# Mutating an antibody Fv against a Roseobacteraceae response regulator

Target, a response regulator from Roseobacteraceae: MTFRILHVDDDVLFCEFVQAIFTEEEGYEVVSRQSADDALASVEDLQPDVIIVDIMMPTTGGLVLVQELRQIPATAQTPVILLSARSGHLEQYDSFREIASVRLTKPIQPDVLRSEVKAIRAKGGTGDRQGP

Starting Fv, numbered sequentially along each chain: VH: DVQLQESGPSLVKPSQTLSLTCSVTGDSLTNSVLSWIRKFPGNRLEYMGYVDYKGKTSYNPSLKSRISITRDTSKNQYYLDLNSVTTEDTATYYCANDDTGYWGQGTLVTVSA VL: DIVLTQSPATLSVTPGNSVSLSCRASQSIWSPLHWYQQKSHESPRLLIKYADTLESGIPSRFSGSGSGTDFTLSINSVETEDFGMYFCQQDFNYPYTFGGGTKLEIK

A model of the two together, with the target as the first chain:
């Protein structure tokens, strides 16, 4: 079974970086989208198991994207990892639990991102895509 | 232990460019998001824009044709340029570290003929 | 842009009494809503982040609540050092915006 990661980030080079993190990982697939609109148009076909979202995107930011993903049955329960260049001292674990499963600060350490995605997969229990 | 200090002219004539410097001391913030915020007379605050850890900028659409935010990481300095100012740009200007929520002391800039 | 409406514009209070300051967002923003205090001749100071999380070093008489559109900053037993301006700020979506402020003054 392939665990499908949807990564949404307007930074093409960062998208390539995240793709590379999972290149050697058996059973993982990363699909990259560069805007919230492109991601939203794709999710019903993609059926992602986890969504990695950059908060600071132009036009439509990452938090708006997550808000809209919650309205779509295919992704309403899908775990979200938020990435932000703005983090550190404004980061509060409890405040983000309603919005996202995990929040990570850029620059991202590859081992940390890989570990968090693997932890989300392990919590899914069966290795299949989760449904209600 | 991290401090932010704004500096620049306190008086600028209409149609000129307002140029300010934010100096960071106590620690390097090269991996931080730094923003500029201004407070108008009457206590209205406006988020002007930011520069992130890679030098990527984003500007308030109300200012995007007039504003430039740059940085020099070797000097731990950040810069604000606001072109074509009018008297309505009179404000106290702050730089802020968006990661920590800390602001500089602010510098009042008056735009007057 | 997301408009944050603070009320009241001015609050007069006798020290020792409790107050609540309101911030209303023009659309639902979940919890990326922060509260700042600015006293005369000082820079703004972060009090509350993400609607309800007290910043380190801020007295426990300050608290925040709310989500979505309606947010409240509460000060239990106001002290003389608390007088000044209070602003809410959202970073849910760009451009980030501030409320118009509430002035807390001695009655």
């Amino acid at each position: 079974m392939t665990f499908r990661i949807l990564h949404v980030d307007d930074d093409v080079l960062f998208c390539e970086f995240v793709q590379a993190i999972f290149t050697e990982e058996e059973g993982y697939e990363v699909v990259s989208r560069q805007s919230a609109d492109d991601a939203l148009a794709s999710v019903e076909d993609l059926q992602p198991d986890v969504i990695i979202v950059d908060i600071m995107m132009p036009t439509t930011g990452g938090l708006v994207l997550v808000q809209e993903l919650r309205q779509i049955p295919a992704t309403a329960q899908t775990p979200v990892i938020l990435l932000s260049a703005r983090s550190g001292h404004l980061e509060q674990y409890d405040s983000f639990r309603e919005i996202a499963s995990v929040r990570l600060t850029k620059p991202i350490q590859p081992d940390v991102l890989r570990s968090e995605v693997k932890a989300i997969r392990a919590k899914g229990g069966t290795g299949d895509r989760q449904g209600p | 232990d991290v401090q932010l200090q704004e500096s620049g002219p306190s008086l600028v004539k209409p149609s000129q460019t307002l140029s300010l410097t934010c100096s960071v001391t106590g620690d390097s913030l090269t991996n931080s998001v730094l923003s500029w915020i201004r407070k108008f007379p009457g206590n209205r605050l406006e988020y002007m824009g930011y520069v992130d850890y890679k030098g990527k900028t984003s500007y308030n659409p109300s200012l995007k044709s007039r504003i430039s935010i740059t940085r020099d990481t070797s000097k731990n300095q950040y810069y604000l340029d606001l072109n074509s100012v009018t008297t309505e740009d009179t404000a106290t200007y702050y730089c802020a570290n968006d990661d920590t929520g800390y602001w500089g002391q602010g510098t009042l800039v008056t735009v007057s003929a | 842009d997301i408009v944050l409406t603070q009320s009241p514009a001015t609050l007069s209070v006798t020290p020792g009494n409790s107050v609540s300051l309101s911030c209303r967002a023009s659309q639902s923003i979940w919890s990326p809503l922060h509260w700042y205090q600015q006293k005369s001749h000082e820079s703004p100071r972060l009090l509350i982040k993400y609607a309800d999380t007290l910043e380190s070093g801020i007295p426990s008489r300050f608290s925040g609540s709310g989500s979505g559109t309606d947010f409240t900053l509460s000060i239990n037993s106001v002290e003389t050092e608390d007088f000044g301006m209070y602003f809410c700020q959202q970073d849910f979506n760009y451009p980030y915006t501030f409320g118009g402020g509430t002035k807390l003054e001695i009655k």

The structures and binding outcomes described here were all computed, and none was measured.

## Candidate 1: VL D91N

With VL D91N, predicted affinity was far lower than for the starting design. VL D91, in CDR-L3, had formed a salt bridge with R86 in a loop of the target. Asparagine has nearly the same shape as aspartate but no charge, and the variant could not be placed on the target with confidence. This suggested that the charge mattered, and the aspartate was kept.

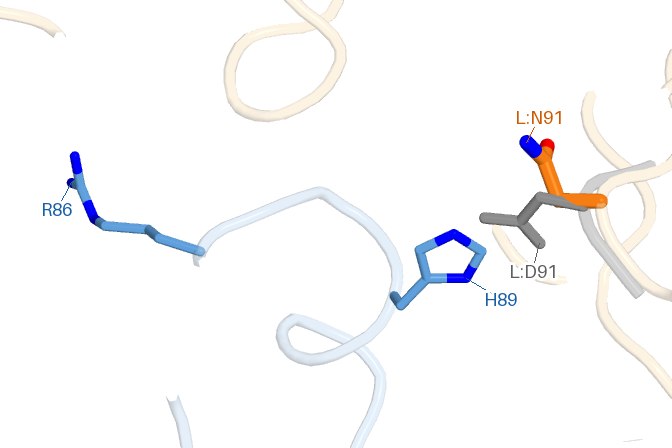
VL D91N near target R86 and H89, with the old side chain in gray, the new one in orange and target residues in blue. Here and below, any dashes link polar atoms that lie close in one sampled model; some don't hold up in repeat predictions, and the text doesn't count them.

## Candidate 2: VH K56R + VL W30V + VL F92A

The predicted effect of VH K56R + VL W30V + VL F92A on binding was strongly negative. VH K56, in CDR-H2, had paired with target D10. VL W30, in CDR-L1, had rested against the target's helical residues V66, Q67 and I99, while VL F92, in CDR-L3, covered target L63, V64 and Q67.

No reliable binding mode emerged for the variant. Arginine preserves the positive charge, so the loss of both aromatic side chains from a largely hydrophobic surface was the more obvious suspect, but the combination could not separate the causes. All three mutations were discarded.

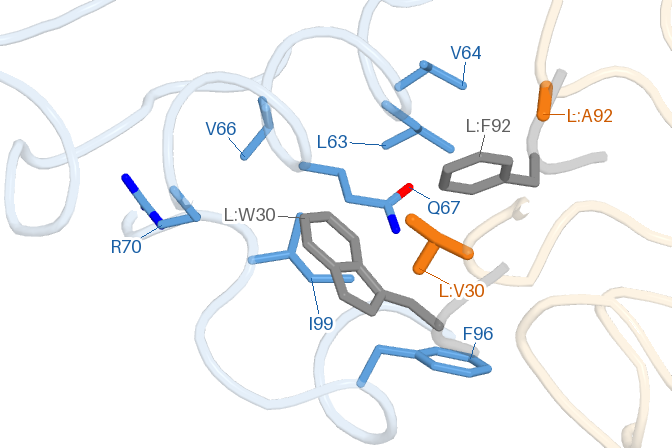
VL W30V + VL F92A with target L63, V64, V66, Q67, R70, F96 and I99.

## Candidate 3: VL F92S

Modeling suggested that, upon VL F92S, the binder lost much of its affinity for the target. Again the complex had no dependable geometry. A small, polar serine cannot cover target L63 and V64 as a phenyl ring does, and changing this position alone was enough to disrupt the prediction. VL F92 stayed.

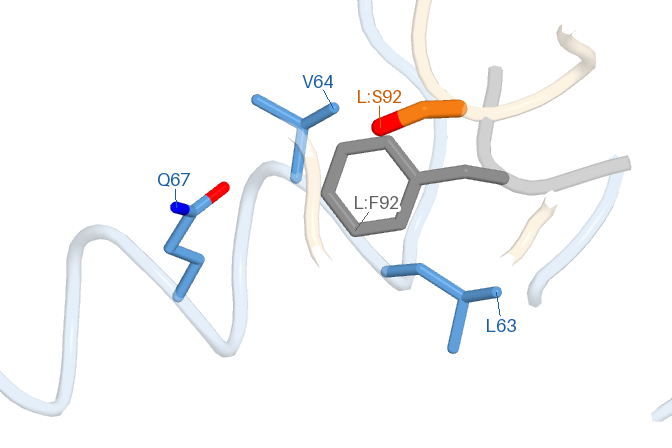
VL F92S beside target L63, V64 and Q67.

## Candidate 4: VH K54S

Modeled next was VH K54S, and it appeared to enhance binding. The CDR-H2 lysine had formed a salt bridge with target D11, whereas the serine made no consistent contact. Elsewhere, the backbone of VH D99 gained a hydrogen bond to target H89.

The local contacts did not explain the gain, although a salt bridge can be worth little once the cost of desolvating and ordering a lysine is paid. This variant became the best design so far.

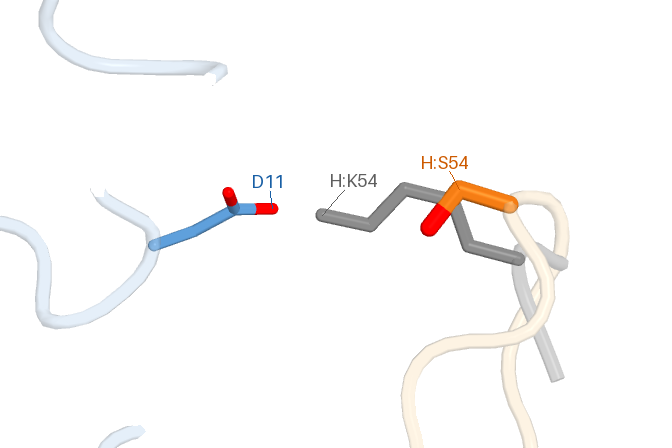
VH K54S near target D11.

## Candidate 5: VH V33I

The VH V33I variant's predicted affinity probably sank below that of the best design so far. Valine and isoleucine at this CDR-H1 position touched the same target residues, M56, A85 and R86, so the contacts gave no explanation. The extra carbon may have crowded a space that valine already filled. Valine was retained.

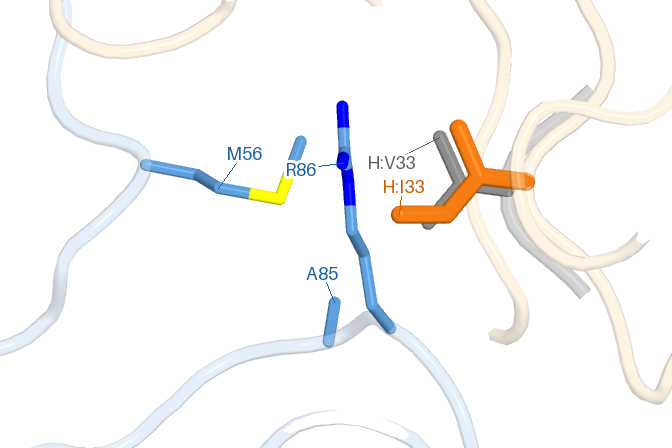
VH V33I among target M56, A85 and R86.

## Candidate 6: VL F92Y

It seemed from the models that VL F92Y left affinity about where it was. Tyrosine preserved the ring's contact with target L63 and V64, and hydrogen bonded to Q67, which phenylalanine had simply leaned against. Set beside the serine result, this implied that the position needed a bulky hydrophobic ring and could tolerate a hydroxyl on it. The mutation was not adopted.

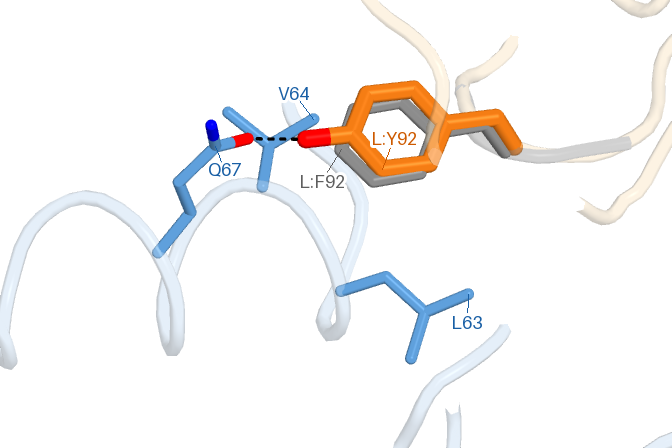
VL F92Y beside target L63, V64 and Q67.

## Candidate 7: VH S58L + VL Y94Q + VL Y96L

With VH S58L + VL Y94Q + VL Y96L, predicted affinity was higher than for the best design so far. In CDR-H2, VH S58 had only grazed target P58, but leucine settled against both M56 and P58. In CDR-L3, VL Y96 had brushed target M56 and R86, and its leucine replacement made fuller contact with M56. VL Q94, like the tyrosine before it, remained at the margin of target M57 and T59.

Meanwhile, VH V33 lost contact with target M56, and the bond from VH D99 to target H89 disappeared. Better aliphatic packing around the methionine was a plausible source of the gain, though no single mutation could be credited. All three were carried forward.

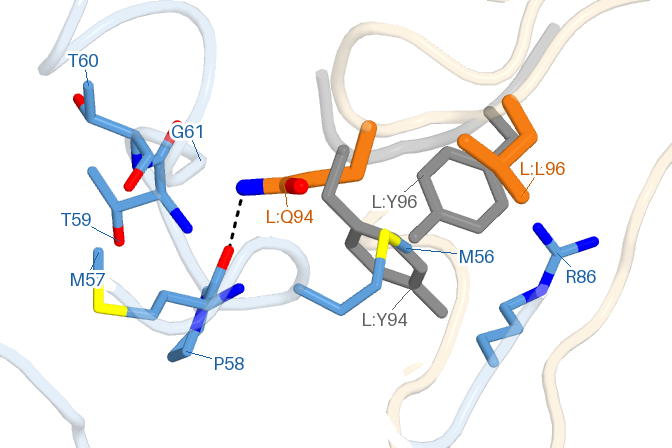
VL Y94Q + VL Y96L with the target segment from M56 to G61, and R86.

## Candidate 8: VH L58V + VH D98Y + VL Y50Q

The computed effect of VH L58V + VH D98Y + VL Y50Q on binding was strongly negative. The shorter VH V58 no longer reached target P58 and scarcely met M56. In CDR-H3, VH Y98 lay against target M56 and R86 but lacked the aspartate's salt bridge to R86. In CDR-L2, VL Q50 contacted target Y93, where the tyrosine had contacted S87 and F96. VH V33 also parted from target R86.

Reduced packing, lost charge or a bulky ring beside the arginine could each have contributed. None of these mutations was kept.

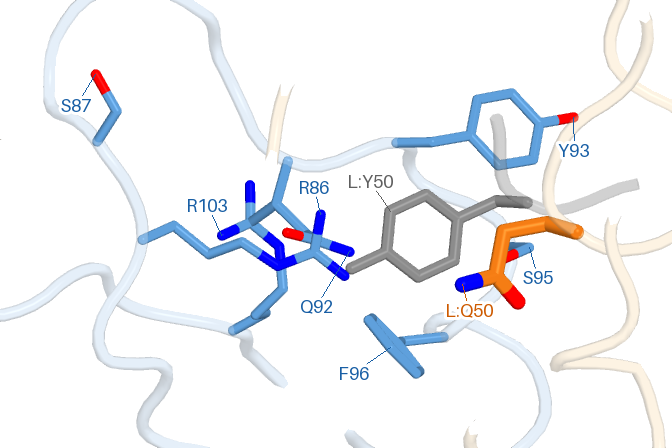
VL Y50Q with target R86, S87, Q92, Y93, S95, F96 and R103.

## Candidate 9: VH Y50I

Modeling suggested that, upon VH Y50I, the binder roughly retained its affinity. The CDR-H2 tyrosine had touched target M56 and R86, while isoleucine touched only M56. VH K56 gained a hydrogen bond to the backbone of target M56 and VH L58 reached target M57, but VL L96 lost its contact with the methionine. These changes may have balanced out, suggesting that a hydrophobic side chain sufficed here. The design kept VH Y50.

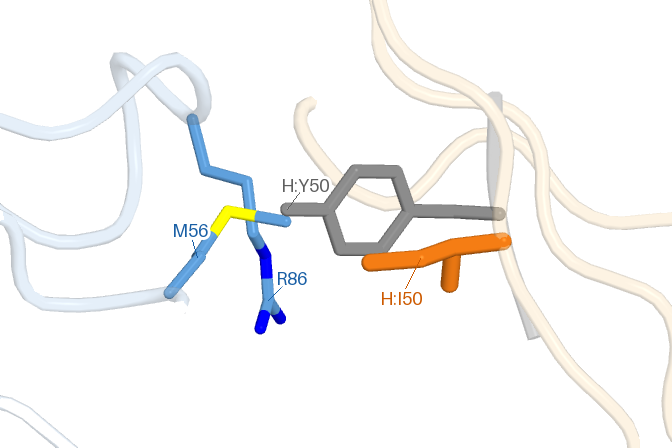
VH Y50I near target M56 and R86.

## Candidate 10: VH D98P

Here the modeled mutation was VH D98P, which appeared to strengthen binding. Proline gave up the salt bridge to target R86 but stayed against that residue and hydrogen bonded to it through the backbone. The neighboring VH D99 took over the charge pairing.

VH K56 also bonded to the backbone of target M56, and VH L58 reached target M57. Contacts were lost between VH V33 and target A85, VL P32 and target L63, and VL L96 and target M56. Proline restricts the backbone and may have held CDR-H3 in a shape suited to the arginine. Position 98 evidently did not need to be acidic, and the proline joined the best design so far.

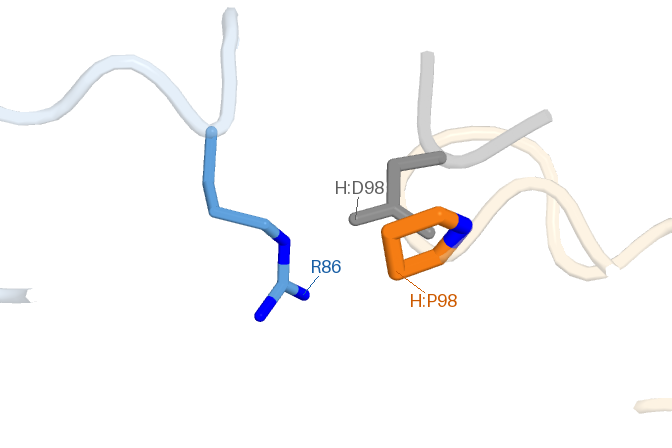
VH D98P beside target R86.

## Candidate 11: VL W30L

The VL W30L variant's predicted affinity probably stayed level with that of the best design so far. Tryptophan had spanned target L63, V66, Q67 and I99, of which leucine kept only I99. The backbone bond from VL S28 to target Q67 was lost, while VL Y50 gained a bond to the backbone of target G88.

The shrunken contact did not readily account for an unchanged outcome, but the indole was apparently dispensable in this setting. With no gain predicted, VL W30 remained.

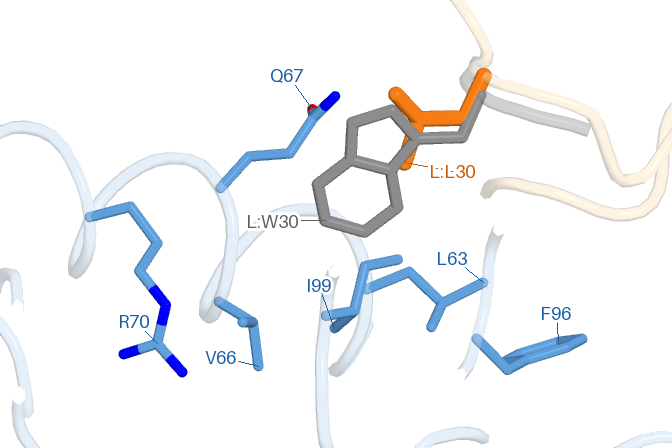
VL W30L with target L63, V66, Q67, R70, F96 and I99.

## Candidate 12: VL S31G

It seemed from the models that VL S31G left affinity higher. The CDR-L1 serine had hydrogen bonded to target S95, whereas glycine bonded through its backbone to target Y93. VL P32 shifted from target F96 to Y93, and VL Y50 gained both packing with target L90 and a bond to its backbone. VH D99 lost a hydrogen bond and packing with target S87.

Removing the side chain may have given the target loop from L90 to Y93 room to settle against VL. The glycine was carried forward.

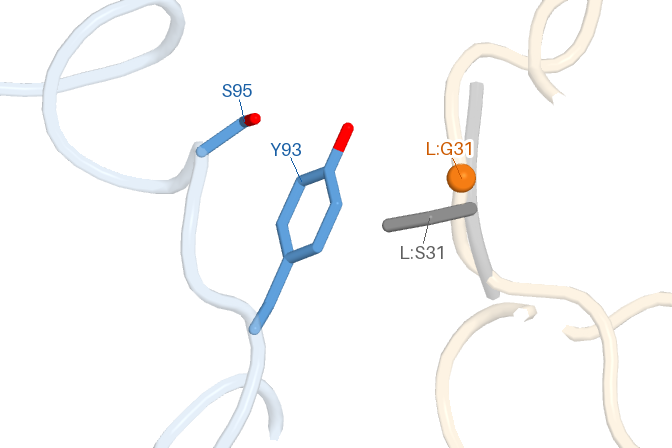
VL S31G near target Y93 and S95.

## Candidate 13: VL D91G

With VL D91G, predicted affinity was far lower than for the best design so far. The salt bridge to target R86 vanished, and glycine made only a glancing contact with target L63. VH Y50 lost touch with target R86, and the backbones of VL S28 and VL G31 lost their bonds to target Q67 and Y93, respectively.

Renewed contacts of VH D99 with target S87 and of VL P32 with target L63 did not compensate. Since asparagine had also fared poorly, the missing carboxylate was the likeliest common cause. VL D91 was retained.

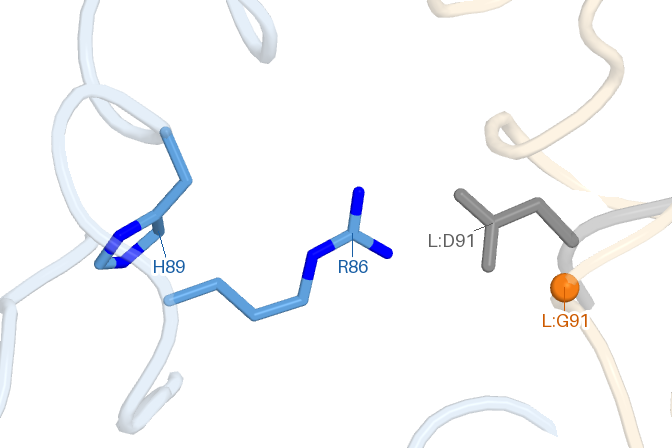
VL D91G near target R86 and H89.

## Candidate 14: VL T53D

The predicted effect of VL T53D on binding was negative. The CDR-L2 threonine had nestled against target Q92 and hydrogen bonded to its backbone, but aspartate hardly reached that residue. VL P32 lost target Y93, and VL Y50 lost its packing and bond with target L90, although VH D99 gained a hydrogen bond to target S87.

Aspartate lacks threonine's hydroxyl donor and methyl group. It also added negative charge next to VL D52, which already lay close to target D94, so repulsion may have contributed. The threonine stayed.

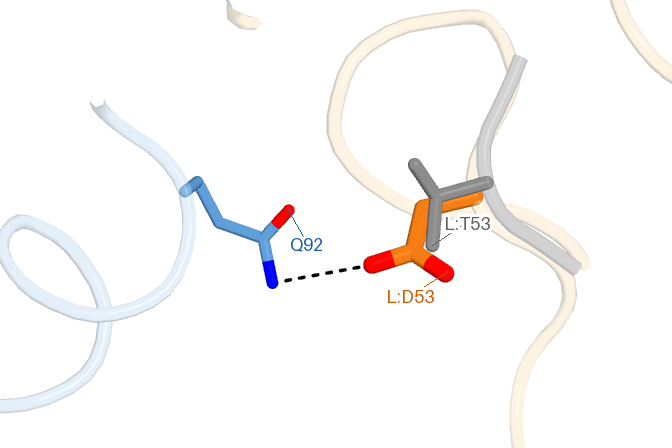
VL T53D beside target Q92.

## The final design

The best design overall was candidate 12, which carried VH K54S + VH S58L + VH D98P + VL S31G + VL Y94Q + VL Y96L. Its interface was modeled with confidence, and it was predicted to bind far better than the starting design.

Final sequence: VH: DVQLQESGPSLVKPSQTLSLTCSVTGDSLTNSVLSWIRKFPGNRLEYMGYVDYSGKTLYNPSLKSRISITRDTSKNQYYLDLNSVTTEDTATYYCANPDTGYWGQGTLVTVSA VL: DIVLTQSPATLSVTPGNSVSLSCRASQSIWGPLHWYQQKSHESPRLLIKYADTLESGIPSRFSGSGSGTDFTLSINSVETEDFGMYFCQQDFNQPLTFGGGTKLEIK

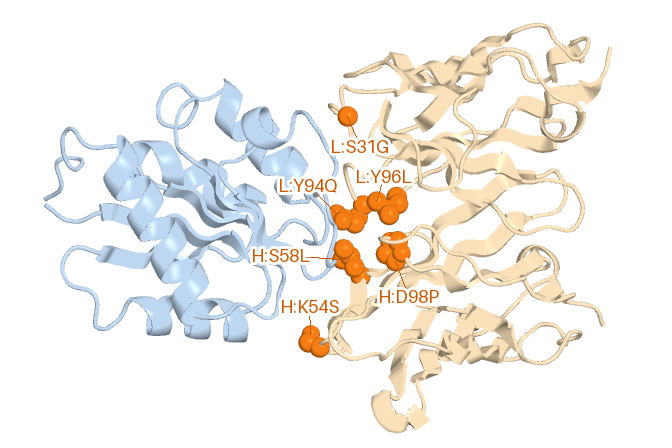
The whole final complex, with the target in pale blue, the binder in pale orange and side chains that differ from the start as orange spheres.

## What the predictions favored for this target

At target R86, the predictions favored an aspartate at VL 91, supported by VH D99 and a proline at VH 98. At the helical patch of target L63, V64 and Q67, they favored an aromatic ring at VL 92, either phenylalanine or tyrosine. Nearby, VL 30 accepted tryptophan or leucine against target I99.

Target M56, M57 and P58 suited hydrophobic partners, with tyrosine or isoleucine at VH 50 and leucine at VH 58, although that leucine was never tested alone. The target loop from L90 to Y93 was best matched by glycine at VL 31 and threonine at VL 53, with VL Y50 lying alongside. VH K56 paired with target D10 and D54 in the final model, whereas serine was preferred to lysine at VH 54, near target D11.

The predictions argued against removing the charge at VL 91, placing a small polar residue at VL 92, enlarging VH V33 to isoleucine, or introducing aspartate at VL 53.